A nanobody on a DsrE/DsrF-like protein: greasy contacts beside charged ones

A binding site that is greasy in the middle and charged around the edge asks two things of a binder at once. Aliphatic side chains must cover the nonpolar surface, while polar and charged groups must meet suitable partners or stay clear of unsuitable ones. The target here, a DsrE/DsrF-like family protein from Alphaproteobacteria, poses that problem to a nanobody. Every structure and every verdict below is a model's prediction; nothing has been measured in a laboratory.

The target sequence is: MDVLLHITSPDAARIGASLGRALSEQGASWGCFLTNDGVKALVDPAFAVASKNAARVAVCEHSWDLHMAGLDCPVERGSQTVNSALMAEAGRVISL
The starting nanobody sequence is: QVQLQESGGGLVQAGGSLRLSCAASGNTSGIYSAGWYRQAPGKEREFVASIIGGRVPEYADSVKGRFTISRDNAKNTVYLQMNSLKPEDTAVYYCAVLVLRGGSIRDADLYWGQGTQVTVSS

Structure prediction before any mutation:
């Protein structure tokens, strides 16, 4: 995986969508890990559409349960072990 | 497919209120989130408010405390109550819905309304 986007705030949804779209257009492999309040960015319409072309999208399971309780999660739910593995596999990590 | 129809726009004086409606019709199963966006002339379309699963609202900082998003699931309608309007709120307001037909982000589809004009005079 060339780039991992680390999303920690819902305000990052539009920037994350633009960056993810650009990475896909360049043929780069990218993924995203969403945590804290940033799990809300996943279902922003622009971000959701851009993330269809991501190699991997995962949310912190505790953050999802805290902020999105009672809603079905449309992506992989992961712990910090998943986050650490993604960070170790990525060529670059960009925190948004 | 999903068709979106906005209504409730118009001309209002600063400090006034408007309520926008976005009615969804067609194949409305799988609507996961809905939101409002706005675009002023010569500017990019910007986020205003969204409601996820009919329960989790989010707002742009510029409208917090003044605007309220809500959803009536029985009517497949999303509302935006806009109070304390300012001239800076003048824009075309667009409704958007995100649909997840298979329950996965991989199946996400995005639908937009045609927009409704809101004009706030000083």
């Amino acid at each position: 995986m060339d780039v991992l986007l680390h999303i920690t705030s819902p305000d990052a949804a539009r920037i994350g969508a633009s960056l993810g779209r650009a990475l896909s257009e360049q043929g780069a492999s990218w993924g995203c890990f969403l945590t804290n309040d940033g799990v809300k960015a996943l279902v922003d319409p622009a971000f959701a559409v851009a993330s269809k072309n991501a190699a991997r999208v995962a949310v912190c399971e505790h953050s999802w349960d805290l902020h999105m309780a009672g809603l079905d999660c449309p992506v992989e739910r992961g712990s910090q072990t998943v986050n650490s593995a993604l960070m170790a596999e990525a060529g670059r990590v960009i925190s948004l | 497919q999903v068709q979106l129809q906005e209504s409730g726009g118009g001309l209002v004086q600063a400090g006034g209120s408007l309520r926008l409606s976005c009615a969804a019709s067609g194949n409305t199963s799988g609507i996961y989130s809905a939101g409002w966006y706005r675009q002023a002339p010569g500017k990019e379309r910007e986020f205003v408010a969204s409601i996820i699963g009919g329960r989790v609202p989010e707002y742009a900082d510029s409208v917090k405390g003044r605007f309220t998003i809500s959803r009536d699931n029985a009517k497949n309608t999303v509302y935006l109550q806009m109070n304390s309007l300012k001239p800076e709120d003048t824009a075309v307001y667009y409704c958007a819905v995100l649909v997840l037909r298979g329950g996965s982000i991989r199946d996400a589809d995005l639908y937009w309304g045609q927009g409704t004009q809101v004009t706030v005079s000083s």

Residues are numbered sequentially along each chain, so the nanobody numbers follow no antibody scheme. On the target, L42, V43, P45, A48 and V49 form much of the greasy surface, with P74 and V75 close by. Among them or around them lie the charged residues D11, K40, D44 and K52. In the starting design, the nanobody's CDR3 supplies L98, L100, I105 and L110 to the nonpolar surface. CDR2 adds I52, which packs on the target's V43, M68 and L71, and E58, which forms a salt bridge with the target's K40. Y32 and S33 in CDR1 hydrogen-bond to the target's backbone, and the framework residue Y37 reaches D44 and P45. This design is the first baseline.

The first round makes two CDR3 mutations, L98->Q/D109->R. The double mutant is much less likely to bind than the baseline, by the model, and the baseline stays. L98 had packed on the target's V43 and A48, and D109 sat loosely near K52. The model finds no reliable placement for the mutant, so its new contacts cannot be read. A plausible reason is that polar glutamine suits the greasy surface poorly while arginine brings positive charge towards a lysine, but the two effects cannot be separated.

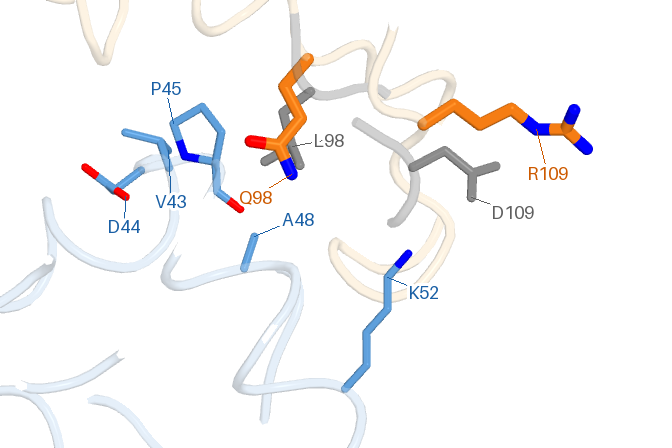
L98->Q/D109->R near the target's V43, D44, P45, A48 and K52, with the old side chains in gray, the new ones in orange and the target's residues in blue. Here and below, any dashes link polar atoms that lie close in one sampled model; the text follows the consensus of the predictions, so the two can differ.

Another round combines R55->Y in CDR2 with L98->K and I105->L in CDR3. By the model, this triple mutant too is much less likely to bind, so it is set aside. In the baseline R55 has only slight contact with A69 and G70, whereas I105 packs on L42, A48 and V75 and pairs backbone to backbone with P74. Again no dependable pose emerges. Putting a charged lysine where L98 met V43 and A48 may be costly, though the other two mutations could share the blame.

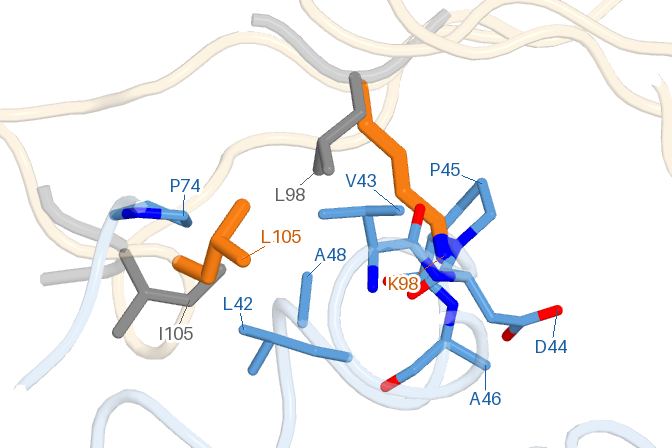
I105->L and L98->K laid onto the earlier design's pose, near the target's L42, V43, D44, P45, A46, A48 and P74.

I52->L/A108->T pairs a CDR2 mutation with one in CDR3. The model rates the result less likely to bind than the baseline, which is kept. The contacts do not say why. L52 still packs on V43, M68 and L71, the backbone of residue 108 still hydrogen-bonds to K52, and Y37 even gains packing on the target's R14. Similar contacts, evidently, do not guarantee a similar prediction.

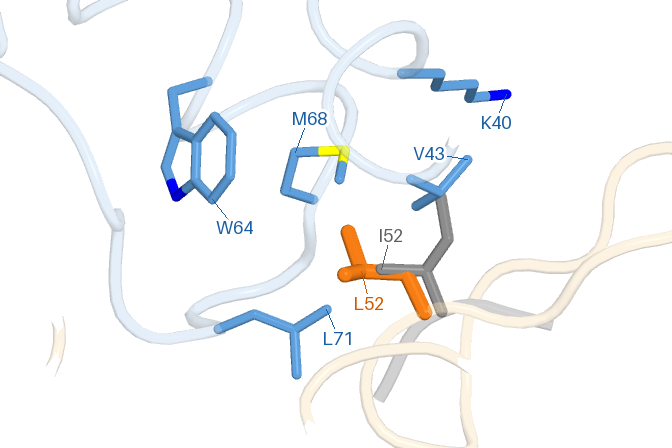
I52->L beside the target's K40, V43, W64, M68 and L71.

In S33->V/S104->I, a CDR1 serine and a CDR3 serine both become aliphatic. The pair is about as likely to bind as the baseline, by the model, and is not carried forward. S33 had used its side chain to hydrogen-bond to the backbone of V43; V33 packs on V43 instead. Residue 104 has only marginal contact with P74 before and after. One kind of contact may simply have replaced another of similar worth.

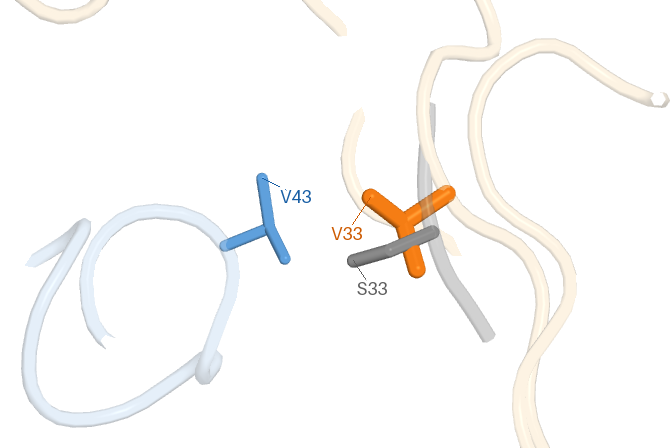
S33->V facing the target's V43.

E58->D in CDR2 is tried together with L98->G in CDR3. The baseline survives, since the double mutant is predicted to be much less likely to bind. E58 had packed on K40 and formed a salt bridge with it, while L98 had covered V43 and A48. The new pose is too uncertain to show what replaces them. Aspartate keeps the negative charge on a shorter arm, and glycine removes the greasy side chain altogether, so either change could weaken the interface.

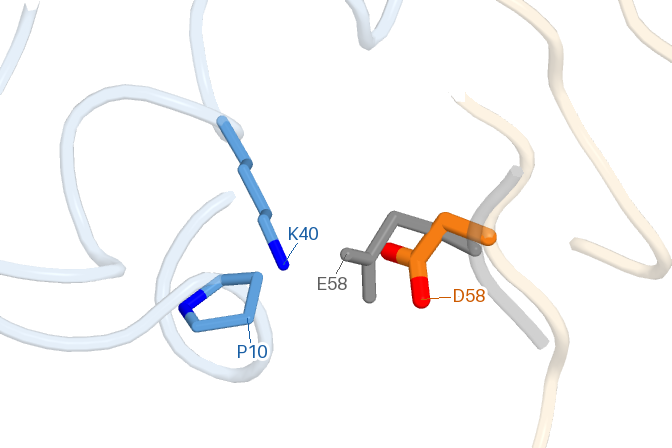
E58->D near the target's P10 and K40.

Three mutations now fall close together in CDR3: G103->V/S104->V/I105->F. The model considers this variant much less likely to bind, and the baseline remains. G103 and S104 had only light contact around C73 and P74, but I105 was well packed against L42, A48 and V75. With no trustworthy pose, the contacts cannot settle the cause. Added bulk at three neighbouring positions may be hard for the loop to accommodate.

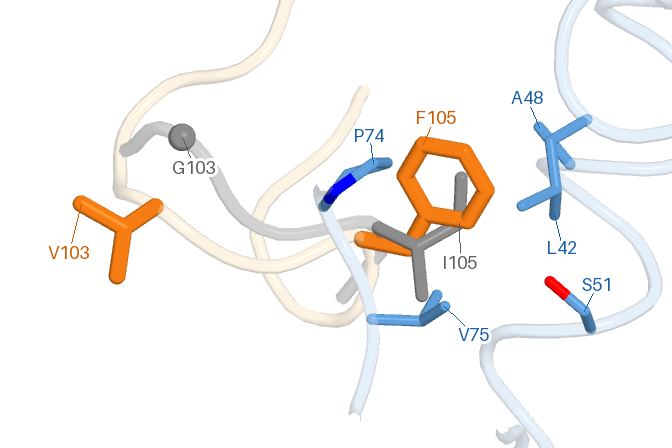
I105->F and G103->V near the target's L42, A48, S51, P74 and V75.

The round G54->N/E58->L/A108->S changes two CDR2 residues and one in CDR3. The triple mutant is more likely to bind, by the model, and becomes the new baseline. E58 gives up its salt bridge with K40, and L58 packs on P10 and V43 instead. N54 has no steady contact with the target, just as G54 had none, and the backbone of residue 108 keeps its hydrogen bond to K52. Elsewhere Y37 gains contacts with A46 and loses its packing on P45. Leucine's greasy side chain suits P10 and V43, a likely part of the gain, but the mutations were not tested apart.

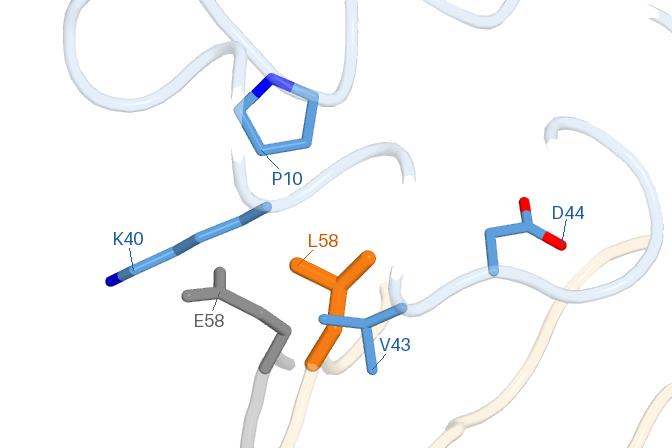
E58->L near the target's P10, K40, V43 and D44.

With that baseline, L98->V/R106->H alters two CDR3 positions. This pair is predicted to be more likely to bind still, and both mutations are carried forward. L98 had been packing on P45 alone; V98 touches P45, A48 and V49. R106 had hydrogen-bonded through its side chain to the backbone of K52, A54 and A55, and H106 keeps only the bond to K52. Y37, F47 and S50 all gain packing on P45. The fuller nonpolar contact at 98 may outweigh the lost hydrogen bonds, though how much each mutation contributes is unknown.

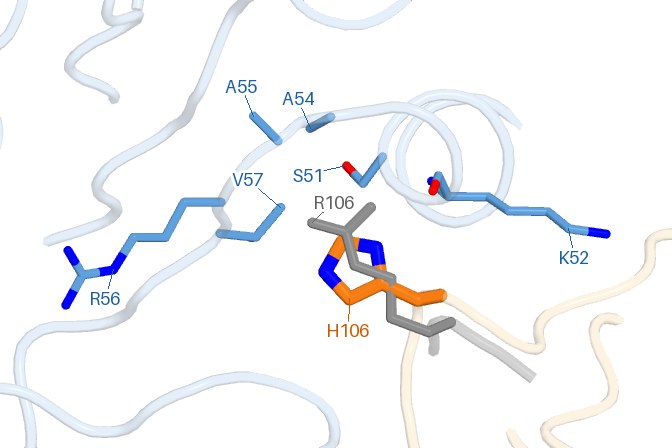
R106->H near the target's S51, K52, A54, A55, R56 and V57.

Y32->F in CDR1 is joined with L58->Y in CDR2. By the model the combination is much less likely to bind, and the baseline is unchanged. F32 keeps the packing on P74 and adds L42. Y58 still packs on P10 and gains a hydrogen bond to D11, but it loses V43, while F47 and S50 lose their packing on P45. A new hydrogen bond apparently does not make up for the lost nonpolar contact, although this round alone cannot assign the fault to either mutation.

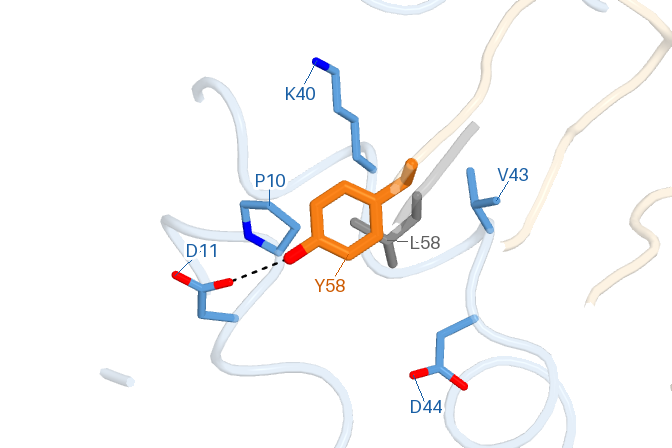
L58->Y near the target's P10, D11, K40, V43 and D44.

S50->E/D109->S changes charge at two places, one in CDR2 and one in CDR3. The model makes the variant less likely to bind than the baseline, which stays. S50 had hydrogen-bonded through its side chain to the backbone of V43 and packed on V43 and P45; E50 instead sits near D44, another negative charge. D109 had come to form a salt bridge with K52, and S109 has no steady contact. Y32 and S33 pick up hydrogen bonds, but repulsion at 50 and the missing salt bridge offer a reasonable explanation for the decline.

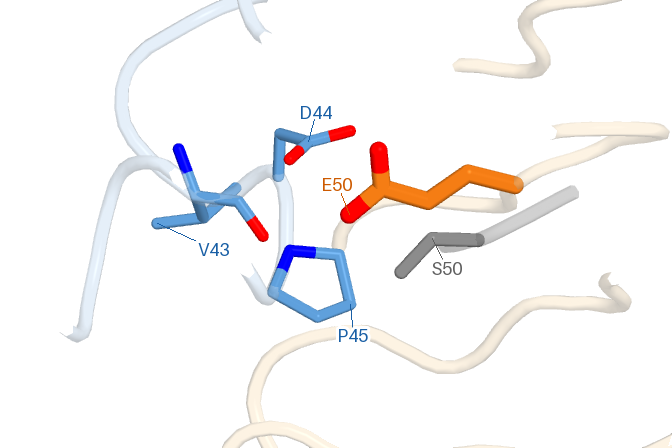
S50->E near the target's V43, D44 and P45.

Here Y32->F appears again, now with I52->A in CDR2. The pair is more likely to bind, by the model, and forms the new baseline. F32 again packs on both L42 and P74. A52 keeps V43 but gives up L71, I105 gains L42, and V98 loses V49. Phenylalanine's nonpolar ring is at home against L42 and P74, which may help. Since Y32->F is acceptable in this company, L58->Y becomes the likelier culprit in the earlier pairing, though not a proven one.

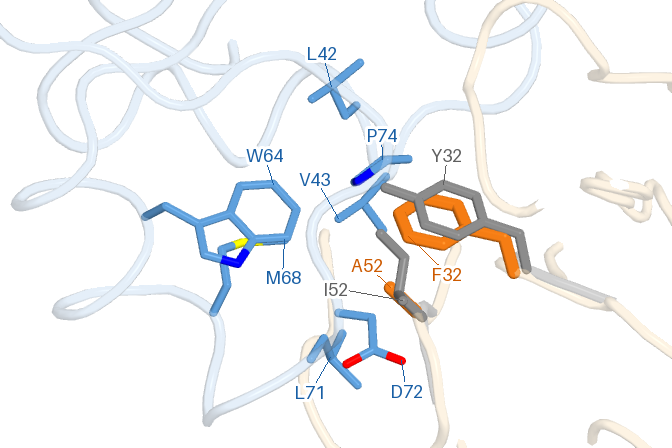
Y32->F and I52->A near the target's L42, V43, W64, M68, L71, D72 and P74.

F32->I/S50->T touches CDR1 and CDR2. It is predicted to be much less likely to bind, so F32 and S50 are retained. I32 keeps only a faint contact with L42 and loses P74. T50 loses the hydrogen bond to V43's backbone and most of its packing on V43 and P45. S33 gains contacts with V43, but F47 lets go of D44 and P45. The loss of the flat aromatic ring at 32 may matter, as may the altered fit at 50.

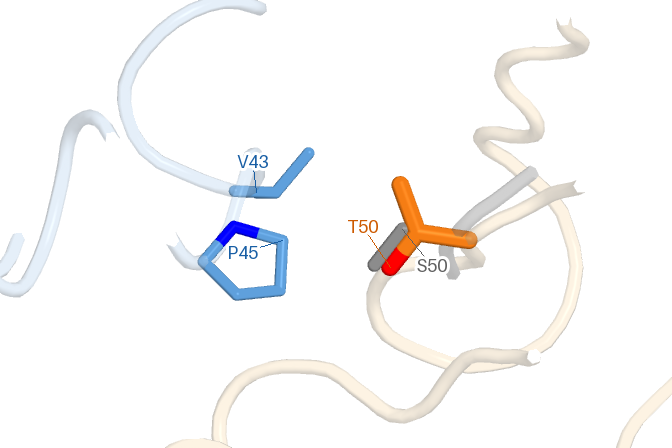
S50->T near the target's V43 and P45.

Two aromatic residues enter the end of CDR3 in S108->Y/D109->F. The model finds the double mutant much less likely to bind, and the baseline holds. S108's backbone had hydrogen-bonded to K52; Y108 packs on K52 without that bond. D109's salt bridge with K52 disappears, and F109 finds no steady partner. Losing a negative charge opposite a lysine is a sensible reason for some of the drop, with the bulk at 108 a possible second.

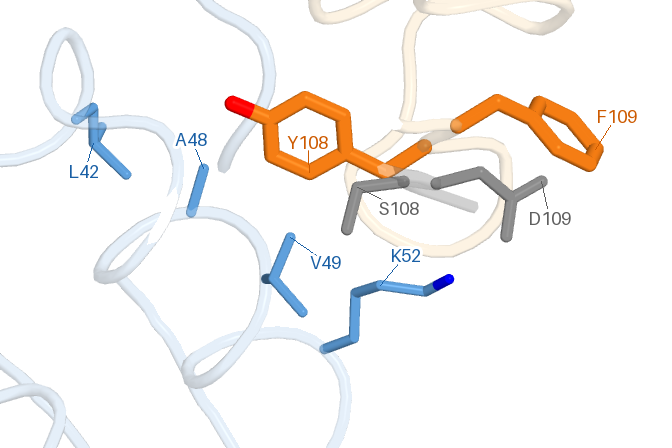
S108->Y/D109->F near the target's L42, A48, V49 and K52.

S50->L/S104->V makes one serine in CDR2 and another in CDR3 aliphatic. This variant is much less likely to bind, according to the model, and is not adopted. S50 had held V43's backbone with its side chain while packing on V43 and P45, whereas S104 had only slight contact with P74. The mutant has no dependable pose. Leucine cannot make serine's side-chain hydrogen bond and is larger, which may explain the result.

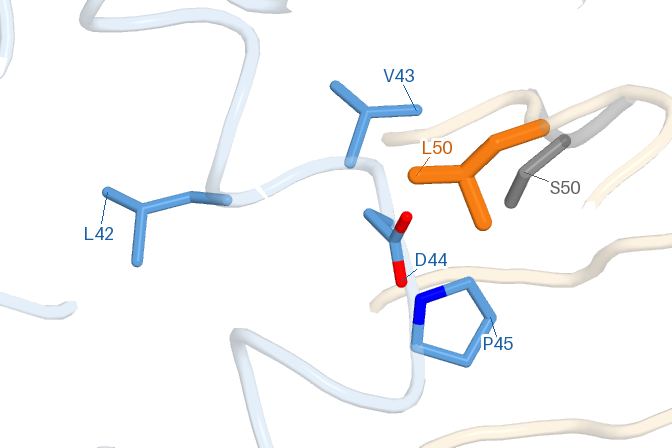
S50->L laid onto the earlier design's pose, near the target's L42, V43, D44 and P45.

A96->W/L110->Y enlarges two CDR3 side chains. By the model the result is less likely to bind, and the baseline stays. The new residues do gain contacts: W96 packs on V43 as well as P45, and Y110 on P45 as well as V49. Meanwhile Y37 loses its hydrogen bond to A46's backbone, and F47 loses D44 and P45. The larger rings may win contact locally at the expense of their neighbours.

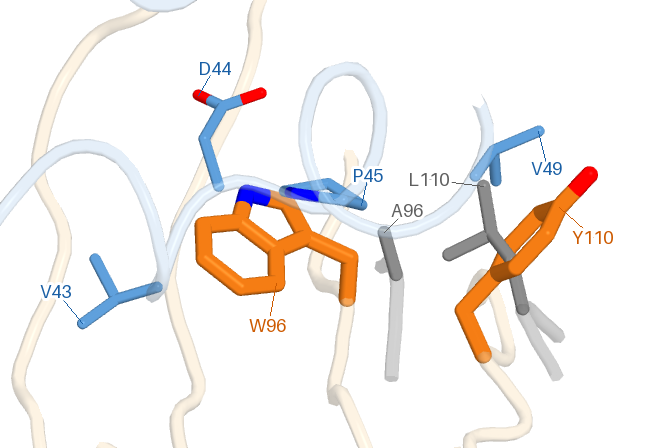
A96->W/L110->Y near the target's V43, D44, P45 and V49.

In CDR2, I51->L is combined with L58->D. The prediction is that this pair is much less likely to bind, so neither mutation is kept. Residue 51 has the same slight contact with V43 in both designs. L58 had packed on P10, V43 and D44, but D58 only grazes P10, and F47 loses its contacts with D44 and P45. A small, charged aspartate is a poor replacement for leucine on a greasy surface, and the target's own acidic residues nearby may add to the cost.

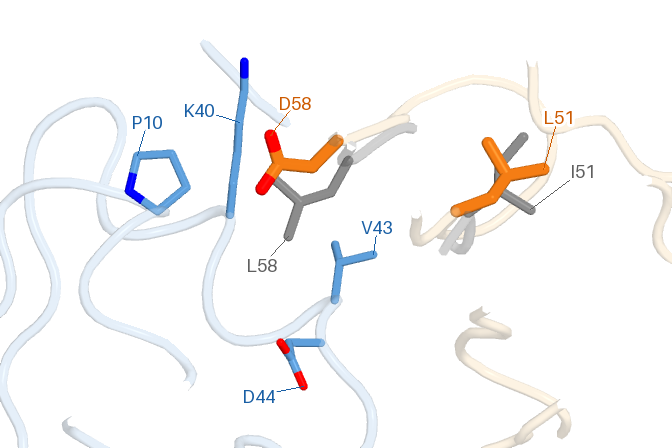
L58->D and I51->L near the target's P10, K40, V43 and D44.

The best design overall is therefore the baseline set by Y32->F/I52->A, which also carries G54->N, E58->L, L98->V, R106->H and A108->S. By the model, it is far more likely to bind than the starting nanobody.

The final nanobody sequence is: QVQLQESGGGLVQAGGSLRLSCAASGNTSGIFSAGWYRQAPGKEREFVASIAGNRVPLYADSVKGRFTISRDNAKNTVYLQMNSLKPEDTAVYYCAVVVLRGGSIHDSDLYWGQGTQVTVSS

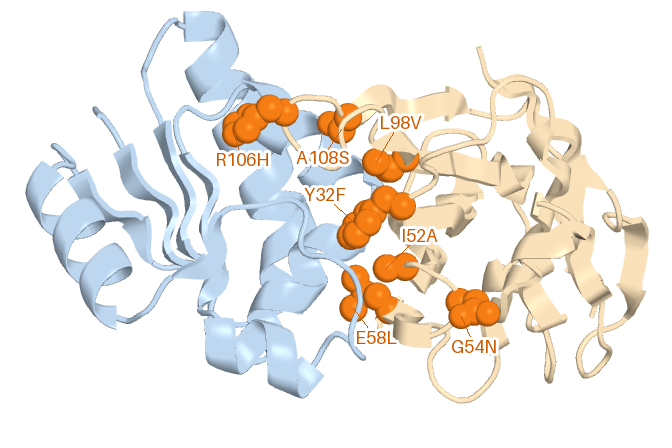
The whole final complex, with the target in pale blue, the nanobody in pale orange and the side chains that differ from the start as orange spheres.

What this target wants, as far as the predictions go, is a mostly greasy binder surface with a few well-placed polar contacts. Position 58 favors leucine, which covers P10 and V43; aspartate and tyrosine fared badly there, each alongside another mutation. Position 98 favors a compact aliphatic side chain, with valine facing P45 and A48, and the rounds with glutamine, lysine or glycine all did poorly. Position 32 favors an aromatic ring against L42 and P74, and phenylalanine serves in the best design. At 52, alanine is accepted and leucine was not, for reasons the contacts leave open.

The polar positions need more care. S50 is best left alone: its side chain bonds to V43's backbone in a tight spot, and glutamate, threonine and leucine all came with losses. D109 is worth keeping opposite K52, since arginine, serine and phenylalanine each appeared in weaker designs. I105 also looks worth preserving for its broad nonpolar contact and backbone pairing with P74. The predictions advise against negative charge near D44, positive charge near K52, and large side chains that disturb Y37 or F47. Because mutations were always tried in company, these are preferences to test one at a time, not settled rules.